The target was the LysR substrate-binding domain of AmpR, a transcriptional activator that regulates β-lactamase expression in Pseudomonas aeruginosa. Its site consisted mostly of loops, flanked by strands and a helix.

Target sequence: HYRDVLTVGAVGTFTVGWLLPRLEDFQARHPFIDLRLSTHNNRVDIAAEGLDYAIRFGGGAWHGTEALALFEAPLTVLCCPEVAAQLHSPADLLQHTLLRSYRADEWPLWFQAAGLPAHAPLTRSIVFDTSLAMLEAARQGVGVALAPAAMFARQLASESIRRPFATEVSTGSYWLTRLQSRGETSAMLAFRGWLLEMA

Starting minibinder, 77 residues: GPLILTPEEIAEIKKKVKETLKKRLEKKGVNFPDVLSDVDDGVDNALYKIEITGKVENEEQLKKELDQFIDNFVKKR

Structure prediction before any mutation:
């Protein structure tokens, strides 16, 4: 019996943090879909890569793209337990290395949301283009991450990572995207329906 | 050495670049709301590349790099 091929390019943090833990369920429900999953760092060209779908982080308005919102992924402070034990108020963060994203000046937004003057990390020696890598650095005690807690539920549950403050900042959502020029196959509809049920 | 920008300077640069992109794209008949995320992604990447290469040492060089980014971005649309 032939399998229906479905090609999806998903941002790595979403893939590891949300999709893979649920993937066995998808495969059990749709055993004749051959899901071919690749990862990207939010830099993907659906047409050039021949993808059926891309899962992307952002605002949803990409040219020539049909985008379906999955959920917001607000950012918060995450760090290893040893660092968390030293953090009693947001101002204490100024005594620690703040791990830096390539994407935005997200730390200033977080400090403002916490009621403090904007502050950006001064480090330029390590810059992360995925929250997945940034969070692993935080787990290893390199510094404090600003990352979407929803993508790291397992690390929080195992207590290898702590969330010392409730403050969050939202900079976008995860979206399921496809080219407007292409219709959806039955495999695509099955995957979309499954994503919406599990989100 | 490399040009170092404060968070406030970065935010202002992003705002000005996006305003310029809006004007030029609308001149070409592009519906700007349809490309907002393309713009956000492009501006974030352009500033990141300027920072990591370390080749931009002053505001004149910064303006040249950003103008080139703007020209290329608009050309592709």

Nothing was tested at the bench; all structures and binding effects were computed predictions.

On binder helix 1, P7 and K14 met the target around P108 and D105. On helix 2, S37 and D38 engaged the target's G59–H63 loop, while D41, D44 and E51 paired with its arginines. Each design was compared with the baseline, the best sequence up to that point.

## Design 1: I10L

Binder I10, on helix 1, had no consistent target contact. Placed in the starting sequence, I10L shifted predicted binding favorably and became the baseline. L10 rested against target A104, while binder D44 lost its salt bridge to R103. Leucine's shape may have suited this spot better, though that small contact was not a full explanation.

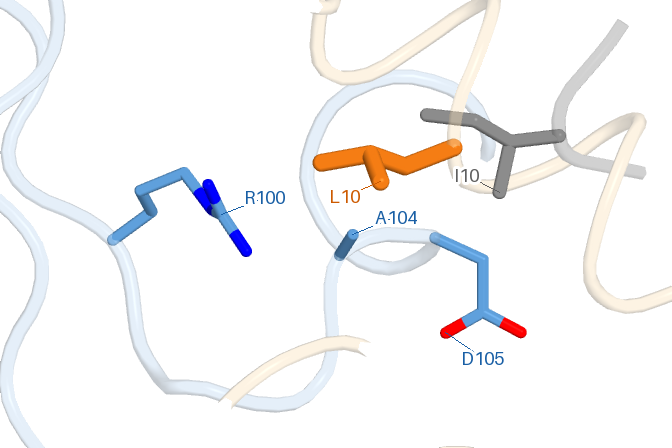
I10L beside target R100, A104 and D105, with the old side chain gray, the new one orange and target residues blue. Dashes in these pictures mark polar contacts in a single prediction; the description keeps to bonds found in a majority of the models.

## Design 2: K14N+S37Y+E51Y

Binder K14 and E51 had formed salt bridges with target D105 and R100, and S37 had hydrogen-bonded to the G59–A61 backbone. The variant's predicted affinity sank far below the baseline, and it could not be placed reliably on the target. Removing both charges while crowding the loop with tyrosine plausibly undid the interface, but no swap could be blamed individually.

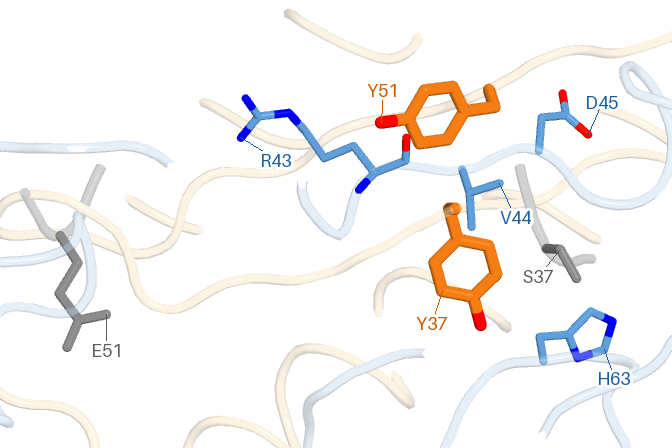
S37Y+E51Y, with the old binder overlaid on the new pose, near target R43, V44, D45 and H63.

## Design 3: S37D+N45F+Y48A

Along helix 2, S37 had held the target's glycine loop, N45 had touched R43, and Y48 had covered Y102, V127 and D129. Modelled affinity after these swaps was reduced, so the baseline stood. D37 kept the loop hydrogen bonds and F45 added target N41 and Y102, but A48 reached only Y102. Lost aromatic packing, or a carboxylate close to backbone carbonyls, may have outweighed the additions.

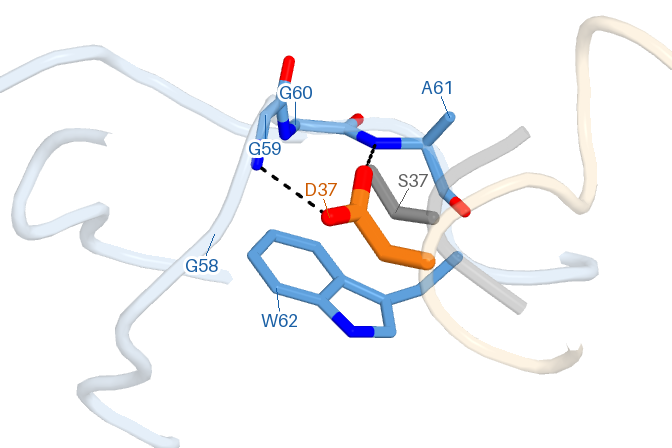
S37D against the target loop from G58 to W62.

## Design 4: P7I+E8Y

At the start of helix 1, P7 had leaned on target P108, and E8 on H119. Introduced into the baseline, the pair moved computed binding in a favorable direction and was carried forward. Both new side chains met target P108 and L122, and Y8 also reached A118. A better fit to this nonpolar patch was the likely reason.

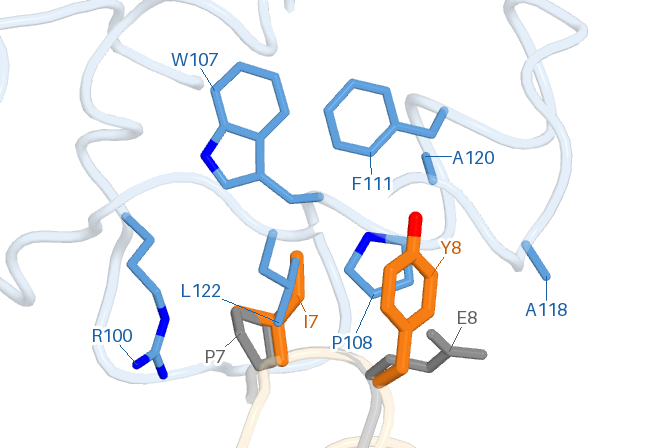
P7I+E8Y among target W107, P108, F111, A118 and L122.

## Design 5: I7F+D41E

Binder I7 had contacted target P108 and L122, and D41 had hydrogen-bonded to W62. This variant's affinity was predicted to stay level with the baseline, and it was not kept. F7 extended to target L98, R100, A104, W107 and F111, while E41 retained the W62 bond and paired with R56. The added contacts did not explain the flat result.

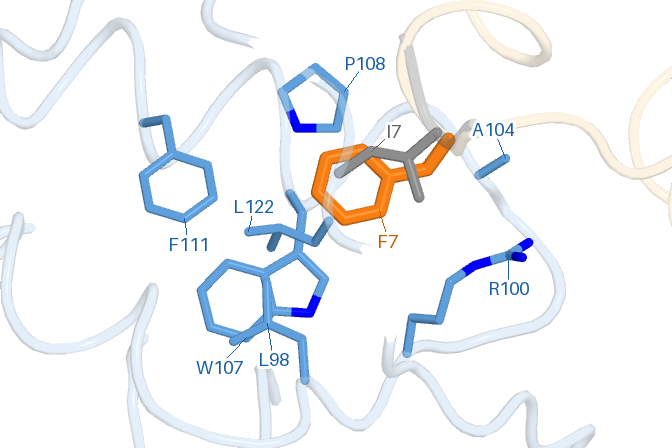
I7F surrounded by target L98, R100, W107, P108, F111 and L122.

## Design 6: Y48N+I52F

On helix 2, Y48 had lain across target Y102, V127 and D129, while I52 had grazed V127. Expected affinity after the swaps was slightly reduced, and both were dropped. N48 retained only Y102, and F52 found no lasting partner. Asparagine probably covered this partly nonpolar surface less well than the ring, although I52F could have contributed.

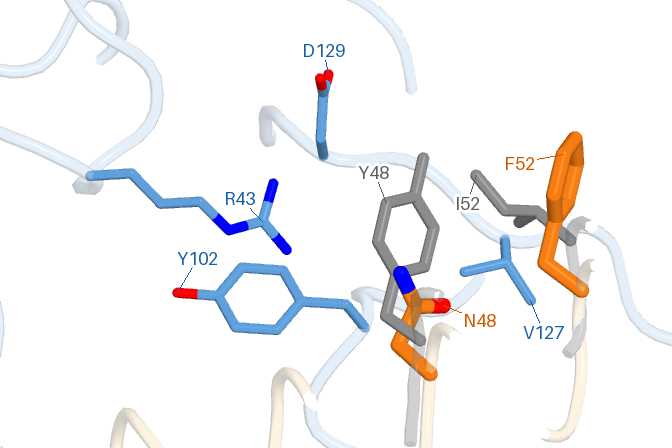
Y48N+I52F near target R43, Y102, V127 and D129.

## Design 7: I7L+L10I

Binder I7 had sat against target P108 and L122, with L10 just brushing R100 and A104. Exchanging these isomers shifted predicted binding sharply for the worse, leaving the baseline in place. L7 met target R100, A104 and L122, and I10 touched A104, but binder positions 7 and 8 both lost P108. Because composition was unchanged, side-chain branching probably mattered to how helix 1 seated.

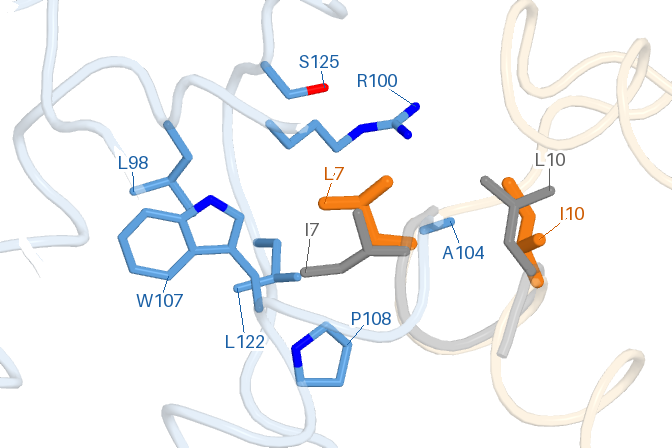
I7L+L10I facing target R100, A104, P108 and L122.

## Design 8: T6V+I7Y+D34P

T6, just before helix 1, had shared target L122 with I7, which also touched P108; D34 on helix 2 had skimmed A61–H63. The variant's computed affinity fell far below the baseline, and it was discarded. V6 moved to target P121, Y7 reached L98 and W107 and hydrogen-bonded to S125, and P34 stayed peripheral. Binder Y8 lost P108. The bulky tyrosine may have displaced helix 1, or proline may have disturbed helix 2.

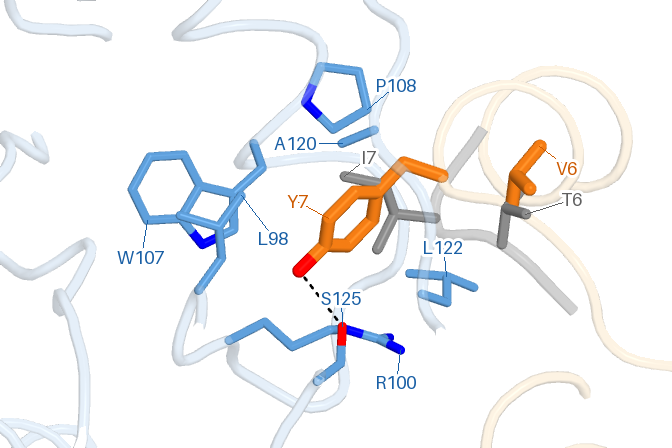
T6V+I7Y alongside target L98, W107, P108, L122 and S125.

## Design 9: T6F+I7Y+Y48H

Binder T6 had touched target L122, I7 both P108 and L122, and Y48 the surface around Y102. Predicted affinity after these swaps was lower, and none was retained. F6 lay along target H119–P121, Y7 hydrogen-bonded to L98 and T123, and H48 lacked the D129 contact. The binder's N-terminus gained backbone hydrogen bonds, but Y8 again left P108, suggesting a less favorable seating of helix 1.

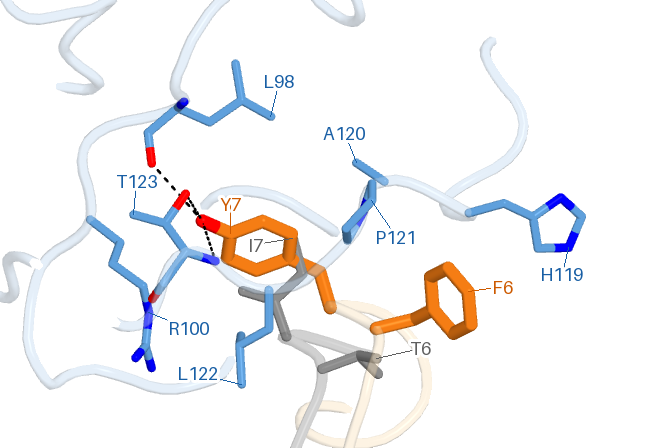
T6F+I7Y next to target L98, H119, P121 and T123.

## Design 10: Y8L

Binder Y8 had rested on target P108, A118 and L122. Placed in the baseline, Y8L left modelled binding about where it was, so tyrosine stayed. L8 contacted target P108, H119 and A120. Neither the ring nor its hydroxyl appeared necessary here.

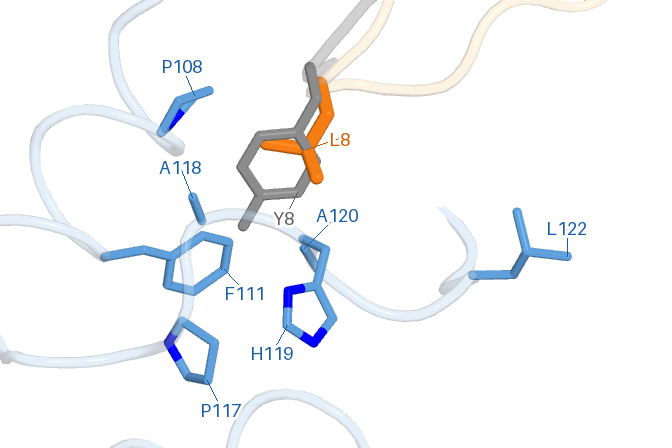
Y8L beside target P108, A118, H119 and A120.

## Design 11: I7Y+Y8L

Binder I7 and Y8 had jointly covered target P108 and L122. The variant's expected affinity held level with the baseline, which was kept. Y7 hydrogen-bonded to the target's L98 backbone and met R100, W107 and P108, while L8 made only glancing contact. Tyrosine was thus tolerated at position 7, so the losses in designs 8 and 9 probably depended on the accompanying swaps or on having Y8 next door.

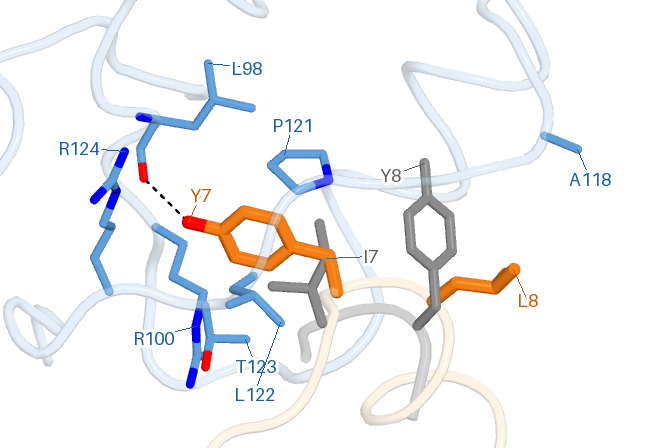
I7Y+Y8L near target L98, R100, A118, P121 and T123.

## Design 12: R77F

The binder's C-terminal R77 had no regular partner on the target. Computed affinity after R77F was essentially unchanged, and the baseline remained. F77 settled against target H63, but a ring contact from a presumably mobile chain end may have been worth little.

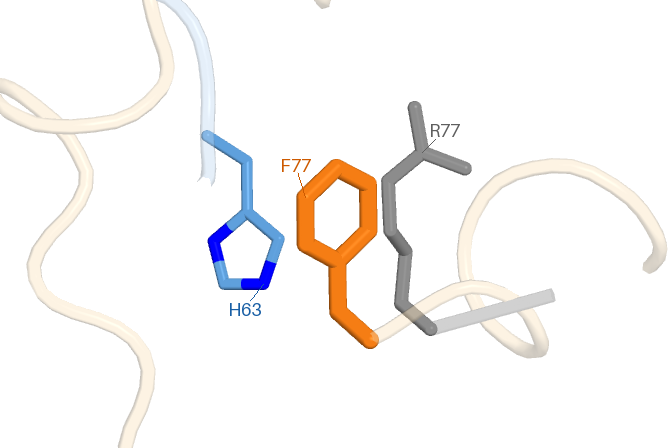
R77F with target H63.

## Design 13: Y8E

This swap returned the starting glutamate to where Y8 had touched target P108, A118 and L122. It left predicted binding near the baseline and was not adopted. E8 only skirted target P108 and H119–P121. Since the tyrosine's packing proved dispensable, P7I probably supplied most of the gain in design 4.

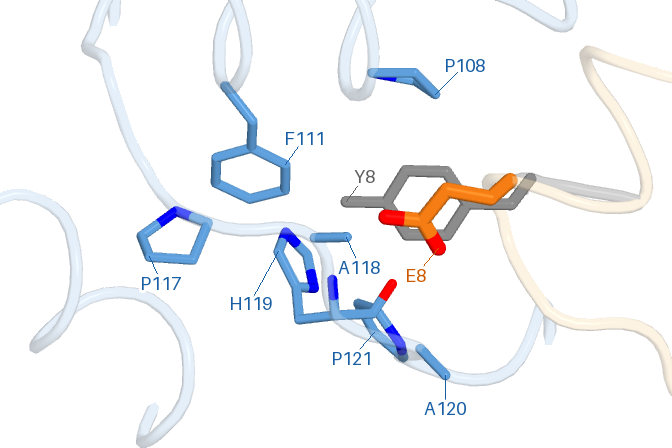
Y8E opposite target P108, H119, A120 and P121.

## Design 14: D34A+L36E+R77F

On helix 2, D34 had lightly contacted target A61–H63 and L36 had brushed A61; R77 had no stable contact. The variant's modelled affinity rose slightly above the baseline, and all three swaps were kept. A34 and E36 stayed marginal, while binder F77 and D38 both gained packing against target H63. Binder D44 also lost its close approach to the like-charged target D105. Since R77F alone had been neutral, the small gain probably required one or both helix swaps.

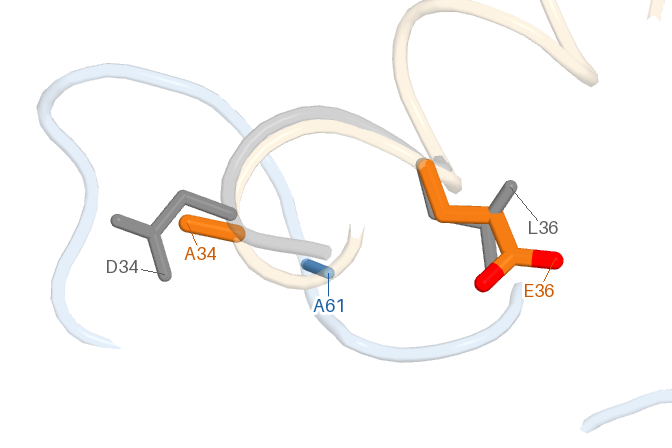
D34A+L36E near target A61.

## Design 15: Y8M+D44E

Binder Y8 had contacted target P108, A118 and H119, while D44 had met Y102 and R103 and hydrogen-bonded to the A104 backbone. Predicted affinity after the pair was reduced, and it was set aside. M8 kept those tyrosine contacts and added L122, although binder I7 lost P108 and F111. E44 formed a salt bridge with R103 but gave up the backbone bond and approached target D105. Given position 8's earlier tolerance, the longer acid was the likelier cause, though it was not tested alone.

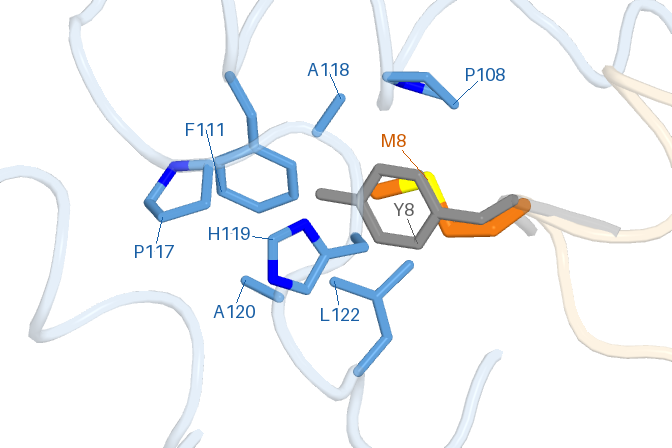
Y8M among target P108, A118, H119 and L122.

## What the predictions favored

Design 14 was the best overall, carrying P7I+E8Y+I10L+D34A+L36E+R77F. It was predicted to bind far better than the start, with a confidently modelled interface.

Final sequence: GPLILTIYELAEIKKKVKETLKKRLEKKGVNFPAVESDVDDGVDNALYKIEITGKVENEEQLKKELDQFIDNFVKKF

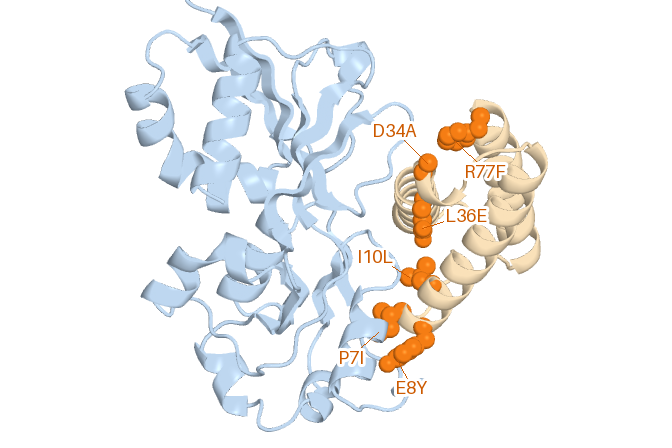
The final complex, with the target pale blue, the binder pale orange and side chains that differ from the start as orange spheres.

On binder helix 1, the predictions favored isoleucine at position 7, against target P108 and F111, together with leucine at 10. K14 supplied a positive charge opposite target D105, while position 8 accepted tyrosine, leucine or glutamate.

On helix 2, they favored keeping small, polar S37 and D38 against the target's G59–H63 loop, acids at 41 and 51 opposite R56 and R100, a short aspartate at 44, and tyrosine at 48 across Y102, V127 and D129. These preferences rested on contacts and combined swaps rather than single ones. F77 on target H63 belonged to a slight gain only alongside A34 and E36.

The combinations to avoid were those that exchanged the isomers at 7 and 10, removed the charges at 14 and 51 while enlarging 37, shrank 48, lengthened 44, or paired I7Y with a nonpolar residue at 6. Extra contacts from an aromatic ring at 7 never came with better predicted binding.